The target is a bacterial protein of the nucleotidyltransferase family, or possibly one domain of it. The binding site lies on a set of strands and adjoining loops, and the binder is a 68-residue miniprotein.

Target sequence: MCLEKYTKIIEEMYNEQESESMDVKVANSGIRNIRMAAIINDYLQRISGSEIIVTGGLSIEFYTRGGYNTQDIDFITPAEKELAKVLEDLGFKKEAKYWIHEKLEIVLELVANIPFDGIYKEPLSYTTQDGFKINFSNVNDMLIDRIRGLLHWGYKDYGKWVLELLELHYEALDFDYLNEQLSDEEREILDQYIKIYDAKGASEYFNYSIKQKLDEKNILYSESDETEFSFLAFPLKNGAKTDIGPYFGLLLKPNLGILLYNEDDDTFERVESTILIHLIEKYGEPFATILKIIEEVSYND

Starting binder: MKFDLDDLADGNLTEAEKFAKFMAFAAQRLEESGRDVMTFEEAREELRRFLREDTPAARRMRRFYGLE

In silico complex, binder last:
Amino acid sequence: MCLEKYTKIIEEMYNEQESESMDVKVANSGIRNIRMAAIINDYLQRISGSEIIVTGGLSIEFYTRGGYNTQDIDFITPAEKELAKVLEDLGFKKEAKYWIHEKLEIVLELVANIPFDGIYKEPLSYTTQDGFKINFSNVNDMLIDRIRGLLHWGYKDYGKWVLELLELHYEALDFDYLNEQLSDEEREILDQYIKIYDAKGASEYFNYSIKQKLDEKNILYSESDETEFSFLAFPLKNGAKTDIGPYFGLLLKPNLGILLYNEDDDTFERVESTILIHLIEKYGEPFATILKIIEEVSYND
Amino acid sequence: MKFDLDDLADGNLTEAEKFAKFMAFAAQRLEESGRDVMTFEEAREELRRFLREDTPAARRMRRFYGLE
Repeated sequence: MCLEKYTKIIEEMYNEQESESMDVKVANSGIRNIRMAAIINDYLQRISGSEIIVTGGLSIEFYTRGGYNTQDIDFITPAEKELAKVLEDLGFKKEAKYWIHEKLEIVLELVANIPFDGIYKEPLSYTTQDGFKINFSNVNDMLIDRIRGLLHWGYKDYGKWVLELLELHYEALDFDYLNEQLSDEEREILDQYIKIYDAKGASEYFNYSIKQKLDEKNILYSESDETEFSFLAFPLKNGAKTDIGPYFGLLLKPNLGILLYNEDDDTFERVESTILIHLIEKYGEPFATILKIIEEVSYND
Repeated sequence: MKFDLDDLADGNLTEAEKFAKFMAFAAQRLEESGRDVMTFEEAREELRRFLREDTPAARRMRRFYGLE
């Protein structure tokens, strides 16, 4: 019996939840939400022939691999009456506009009967570990939704999700569709975030190219992993002015610059690359080679 | 003597390794403050204060210098 199978899986999820520490329980809540959504979808399809589409925060969580916190499950389906029966049979109780599964702490809302006023891309189909299918709003439609939230509702943290969708799913984006659906103001926002995304990738490629050329020239450096930006420190050759260590560091993109330790006045000084000739004259090798590498990568035809 | 973090030293780190991490810290403080110049002693004092913090970043820095 299908209901008996669903109930068994729900009981298993509850038993797992009860054995988990709070941190693990929070980390697994998104997975349990998706598994429950798939059970509901399978049952609804059997009794009505209709399916559900998951949208909203749970779809973002799916596309960003759990980077989004625990959220209500937002459903889209035309089969509202049949959905109510499915949810009641699975242990949900209706409270105002929400359906609540108390044991699993799941909150669900039917937010629409038709996705995005009928203009949307094909939902993504996913099969859970239990073997049940669930549909998610297409990533293009989720990007549009987040841009609109950012622009029209002032949800400033939506910018983070726009960037994550660009980083993780850029190749799945249909820019002809996006341009057709977005207003001029919305397209300006998208273009702004694409520039940020491109600049991040260009910075990473620039920094990689610098390190590759340093390695090719056998120039030793220490890279810091503990700072908020990329920094390379260069030890001087034996026979340098002091025994202490490196006098020279390179801040990589996006903060491109040179850090000097000035032993004459005992200071750290951030300088711009525009004074490279004077630095070469003062310090010589390996500084001259390092500055040449920076110029080559910066020029990159 | 221009650099002295002996009270923070790990016997397994070279002076160059210790100084490189210190330079990276100084660079970070310059960027955060928008300043172009910082004295060695200013950077050293800021590092000592940072090393007393109860943050993941401070714990990682203490481990690097062998203080935990």

Residues numbered above 200 belong to the target, and those up to 68 to the binder. At the start, the binder's first helix lies across target Phe229, Phe231, Leu251, Leu259 and Phe268, while a short binder strand pairs with the target's backbone. All structures and effects on binding here are a prediction model's presumably reasonable guesses, not measurements. Each step modifies the current lead, the best design so far, and is compared with it.

What do Glu15Gln and Ala16Gln do together in the first helix? The pair is predicted to be neutral. Glu15 only grazes target Ile244, and Gln15 has no steady contact. Gln16 reaches target Tyr247, where alanine merely brushes Pro246, but this brings no net gain, and the starting design stays.

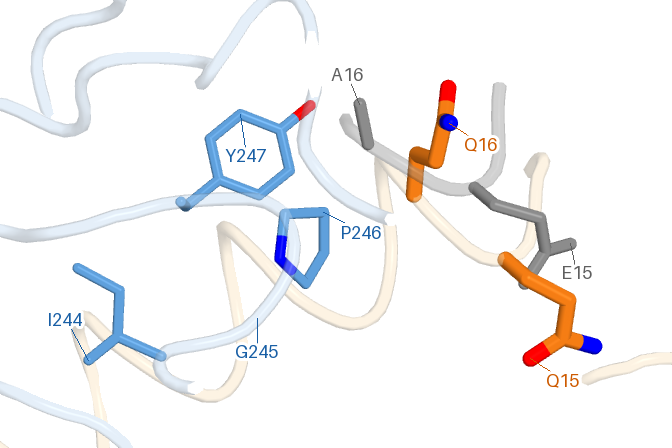
Glu15Gln and Ala16Gln near target Ile244, Pro246 and Tyr247, with old side chains gray, new ones orange and target residues blue. Each close-up shows one of several predicted models, with close polar atoms joined by dashes; the discussion ignores those that don't recur across predictions.

How does Lys2Asn, near the binder's amino terminus, fare? The calculation is essentially indifferent to it. Neither side chain holds a steady contact with the target, and although neighboring Met1 now rests on target Pro246, the replacement is not kept.

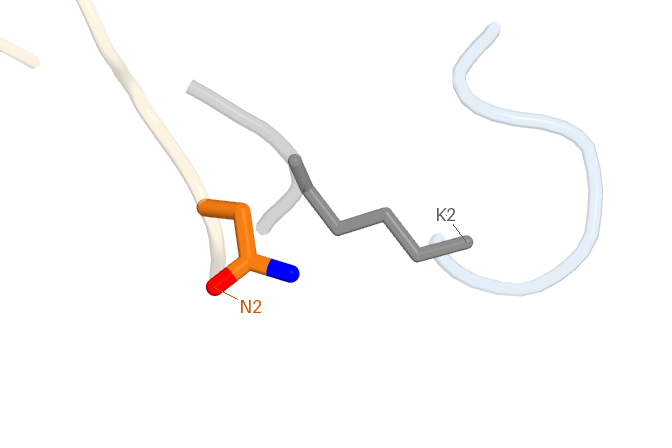
Lys2Asn, with the old binder laid onto the new pose and no target residue close enough to draw.

What happens with Ala26Ser and Ala27Ile in the first helix? They are predicted to be strongly deleterious, and the variant cannot be placed confidently on the target. Ala26 sits against target Phe268, and Ala27 against Phe229, Phe231 and Leu251. A polar hydroxyl or a bulky branched chain could disturb such a close hydrophobic fit, but this step cannot separate the two.

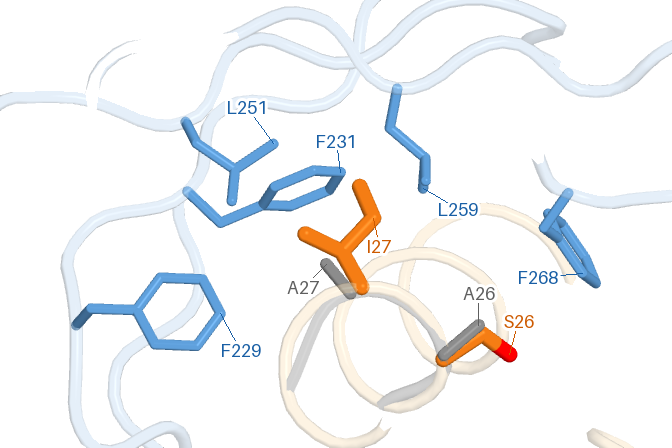
Ala26Ser and Ala27Ile laid onto the earlier pose, beside target Phe229, Phe231, Leu251, Leu259 and Phe268.

What about Asp36Asn, in the loop before the binder's strand? Predicted binding is about the same, so the current lead stands. Both residues form a backbone-to-backbone hydrogen bond with target Arg270, which presumably does not need the side chain's charge.

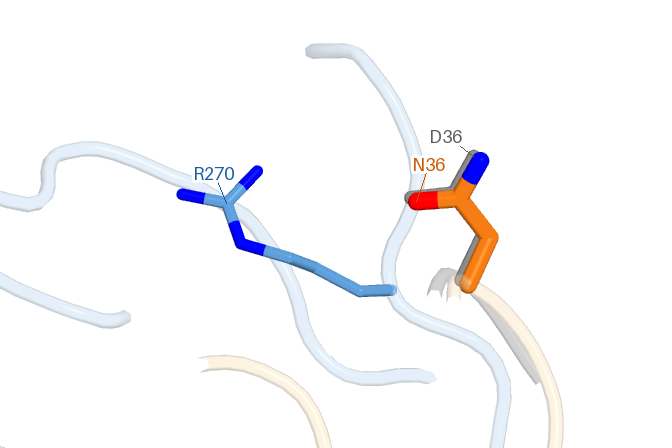
Asp36Asn beside target Arg270.

What comes of Ala16His in the first helix? It is predicted to be beneficial and becomes the current lead. Where alanine hardly reaches target Pro246, histidine lies against Tyr247, although binder Gln28 loses its packing on Thr227 and Glu31 its packing on Arg270. Glutamine also reached Tyr247, without benefit in its paired step, so the flat imidazole ring may be what suits this aromatic neighbor.

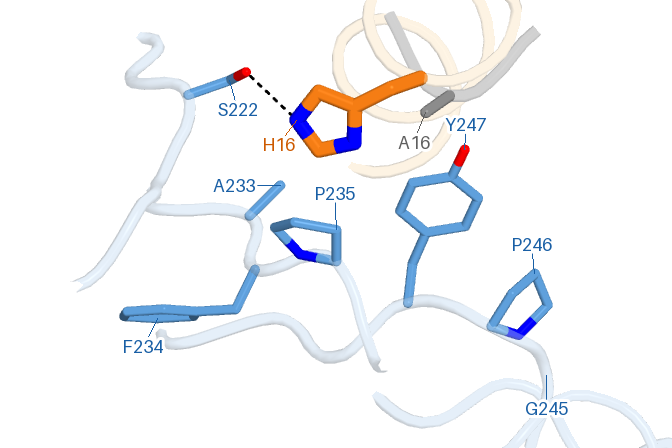
Ala16His near target Pro235, Pro246 and Tyr247.

How does the first helix respond to Glu15Ile with Leu30Phe? The calculation strongly disfavors the combination and finds no reliable binding arrangement. Glu15 has no steady target contact, whereas Leu30 leans on target Phe268. Crowding by the larger ring at position 30 is therefore the likelier cause, though neither replacement is tested alone.

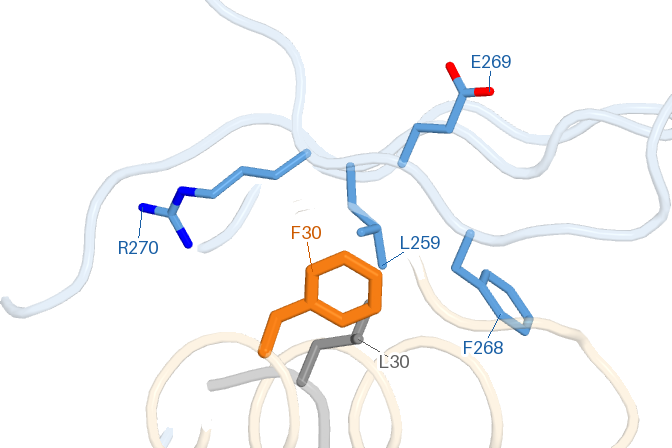
Leu30Phe beside target Leu259, Phe268, Glu269 and Arg270.

What is the effect of Met23Tyr, midway along the first helix? This variant is predicted to bind far more weakly, and its position on the target is uncertain. Met23 nestles among target Phe231, Tyr247, Phe248, Leu259 and Phe268. Tyrosine's hydroxyl may find neither room nor a hydrogen-bonding partner in this largely hydrophobic pocket.

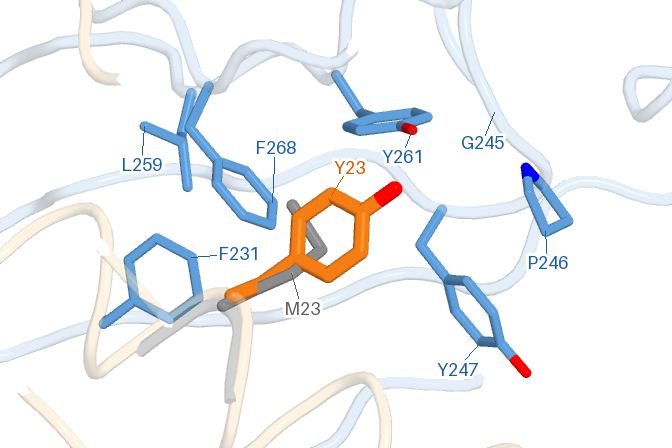
Met23Tyr laid onto the earlier pose, among target Phe231, Tyr247, Leu259 and Phe268.

What follows from Ala24Gly in the first helix and Val37Lys in the strand? The pair is favored by the calculation, and both are carried forward. Ala24 presses on target Phe231, while glycine only skims Ser224, Phe229 and Phe231. Lys37 keeps valine's contacts with target Thr267 and Glu269 and adds a salt bridge to Asp265, and binder Met23 loses touch with Phe248. Extra room for the helix or a positive charge by this acidic stretch could each help, so neither can take the credit.

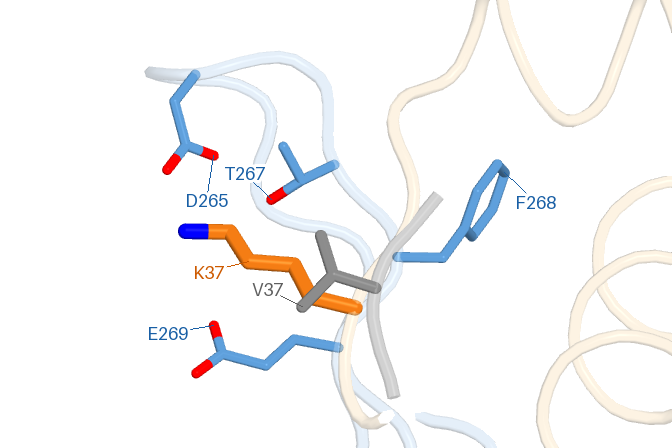
Val37Lys beside target Asp265, Thr267 and Glu269.

How does Ala27Val, in the first helix, compare? Its predicted effect is strongly deleterious. Valine keeps alanine's contacts with target Phe231 and Leu259 and adds Leu251, but binder Glu31 loses its packing on Pro254 and its hydrogen bond to Asn255. Binder Glu32 also comes near the like-charged target Glu228. The extra bulk probably shifts the helix, and new contacts from His16 to Pro235 and Glu31 to Phe229 do not compensate.

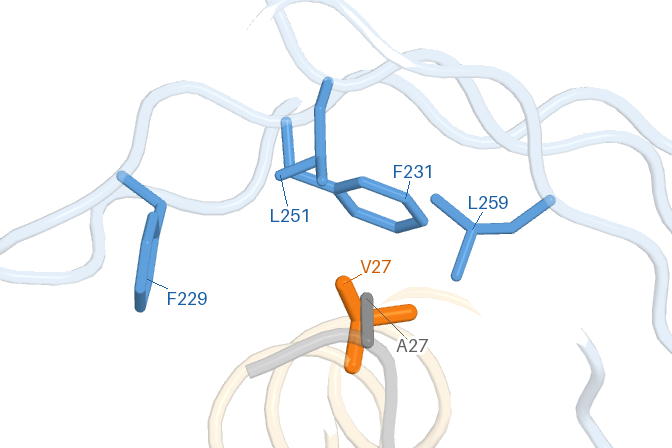
Ala27Val among target Phe229, Phe231, Leu251 and Leu259.

What does Arg60Trp do in the third helix? Binding is predicted to be much weaker. Arginine forms a salt bridge with target Glu226, whereas uncharged tryptophan can only lie against it. Binder Ala27 gains a contact with Leu251, but Met23 loses Leu260, Tyr261 and Phe268, suggesting that the charge pair helps hold the whole binder in position.

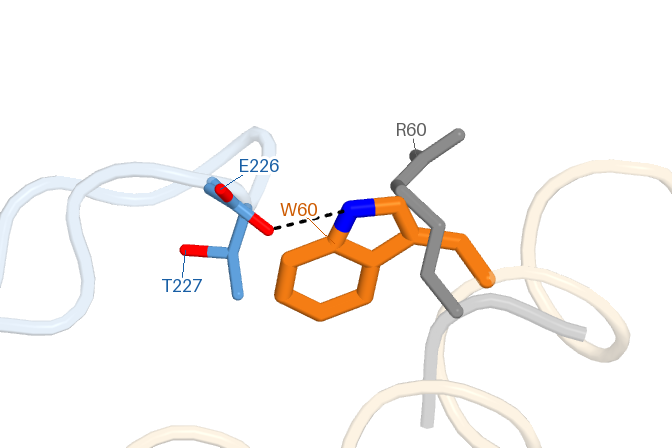
Arg60Trp near target Glu226 and Thr227.

And Ala27His, back in the first helix? The calculation strongly disfavors it. Histidine still touches target Phe231 but trades Leu259 for Leu251 and Arg270. Binder Glu31 comes away from Leu251 and Pro254, and Met23 from Tyr261. Together with the valine and isoleucine variants, this suggests a space too tight for more than a methyl group.

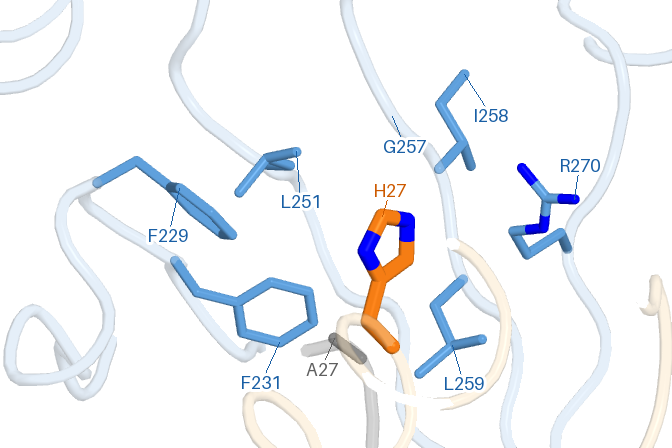
Ala27His among target Phe231, Leu251, Leu259 and Arg270.

Where does Gly24Asp, in the same helix, lead? It is predicted to be highly deleterious, with no dependable placement of the binder. Glycine sits lightly against target Ser224, Phe229 and Phe231. Aspartate would bring bulk and a negative charge to these rings, close to the acidic Glu226, which plausibly explains the loss.

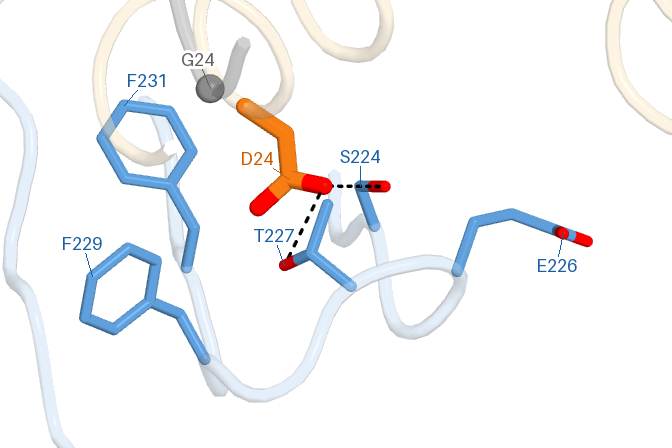
Gly24Asp near target Ser224, Glu226, Phe229 and Phe231.

What results from Ala26Gly in the first helix? Much weaker binding is predicted, and the model settles on no convincing complex. Glycine removes the methyl group that rests on target Phe268 and also makes a helix more flexible. Since the variant containing Ser26 fared poorly too, this position may need a small, nonpolar helix former.

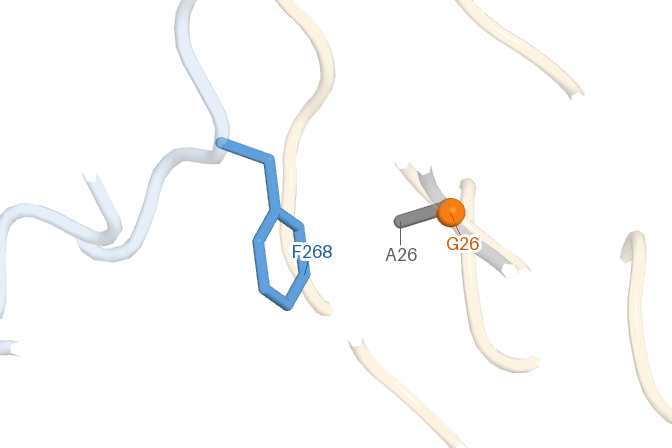
Ala26Gly laid onto the earlier pose, beside target Phe268.

How does Met23Phe play out in the first helix? The variant is predicted to bind more tightly and becomes the current lead. Phenylalanine retains methionine's contacts with target Phe231, Tyr247, Leu259, Leu260 and Phe268, gives up Tyr261, and adds Phe248 and Gly249. Its ring seems to fill the aromatic pocket more fully. Tyrosine differs only by a hydroxyl, which points to that group as the earlier problem, though the surrounding design has also changed.

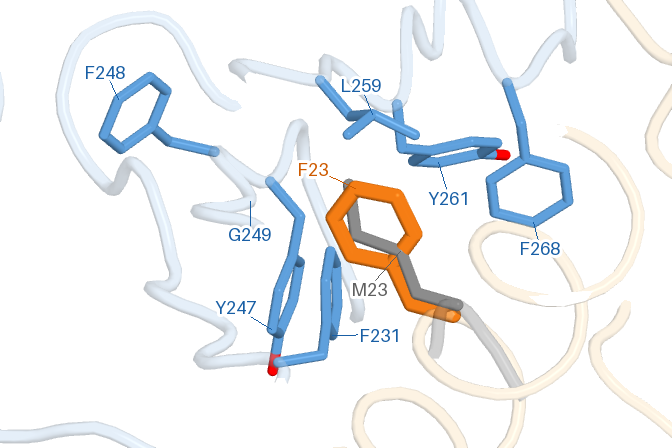
Met23Phe among target Phe231, Tyr247, Phe248, Gly249, Leu259 and Phe268.

What does Leu30Arg bring to the first helix? It is heavily disfavored by the calculation, and no trustworthy arrangement emerges. Leucine's nonpolar contact with target Phe268 would give way to a long, charged chain near target Arg270. With the Phe30 variant also disfavored, a medium-sized aliphatic residue appears to fit best.

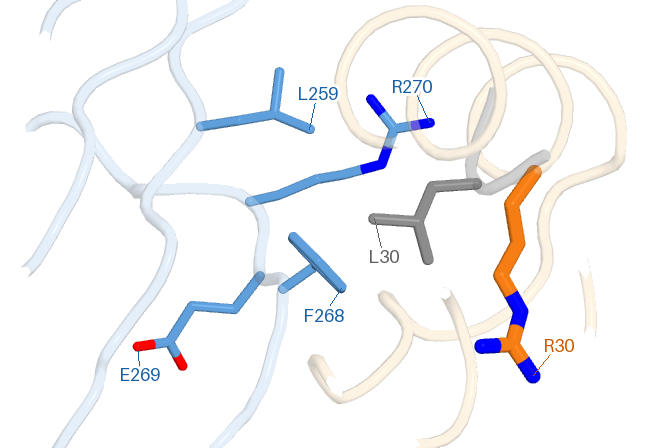
Leu30Arg laid onto the earlier pose, near target Leu259, Phe268 and Arg270.

How is Ala20Leu, in the first helix, received? It is predicted to be deleterious. Alanine brushes target Ser222, Ser224, Ala233 and Tyr247, while leucine packs only on Ser222. Binder Leu30 gains contacts with Leu259, Glu269 and Arg270, but His16 leaves Ile244 and Arg35 loses its hydrogen bond to Arg270's backbone. The larger side chain may tilt the helix.

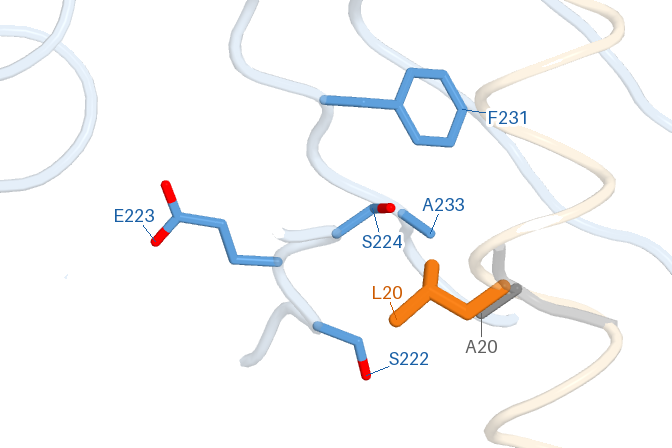
Ala20Leu near target Ser222, Ser224, Phe231 and Ala233, with the old binder laid onto the new pose.

What happens when Phe23Ile in the first helix accompanies Asp36Gln in the loop? The pair is predicted to bind far more weakly, with no secure placement on the target. Short, branched isoleucine probably cannot fill the pocket that phenylalanine occupies between target Phe231 and Phe268. Asp36 bonds to Arg270 through its backbone and tolerated asparagine, so position 23 is the likelier cause, although the two are not separated.

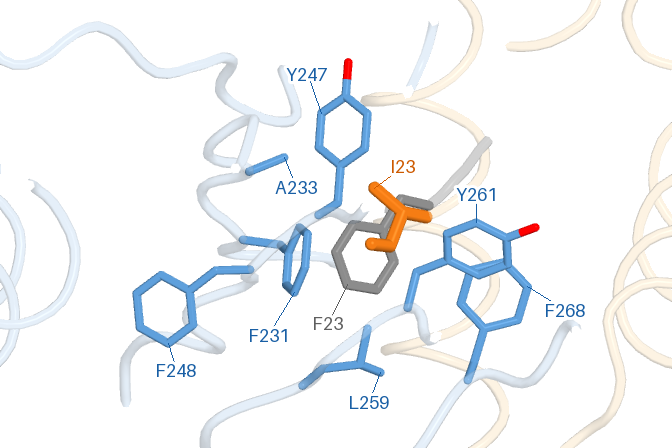
Phe23Ile among target Phe231, Tyr247, Phe248, Leu259 and Phe268.

The best design overall carries Ala16His, Met23Phe, Ala24Gly and Val37Lys. It is predicted to bind far more tightly than the start, with a confidently modelled interface.

Final binder: MKFDLDDLADGNLTEHEKFAKFFGFAAQRLEESGRDKMTFEEAREELRRFLREDTPAARRMRRFYGLE

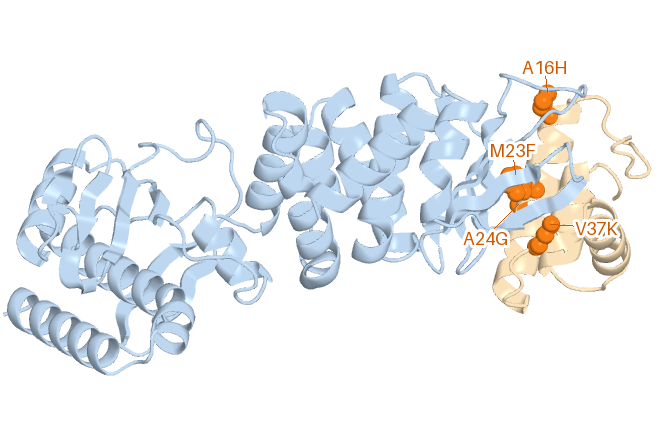
The final complex, with the target pale blue, the binder pale orange and the side chains that differ from the start as orange spheres.

For this target, the predictions favor a closely seated helix with phenylalanine at binder position 23, in the pocket formed by target Phe231, Tyr247, Phe248 and Leu259. Histidine is preferred at 16, where in the final model it hydrogen-bonds to target Tyr247 and the backbone of Asp243. Positions 20, 24, 26 and 27 need to stay small, with alanine at 20, 26 and 27. Binder Leu30 joins Phe19, Phe22, Phe40 and Ala43, none of which was varied, around target Phe268.

At the edges, the favored design pairs binder Arg60 with target Glu226 and binder Glu31 with target Arg270, and makes backbone hydrogen bonds to target Asp266, Phe268 and Arg270. Lys37 is favored only in company with Gly24, and its salt bridge to Asp265 is absent from the final model. The calculations argue against added bulk at 20 or 27, a hydroxyl or probably a short branched chain at 23, aspartate at 24, glycine at 26, arginine or probably an aromatic ring at 30, and trading the charge at 60 for tryptophan.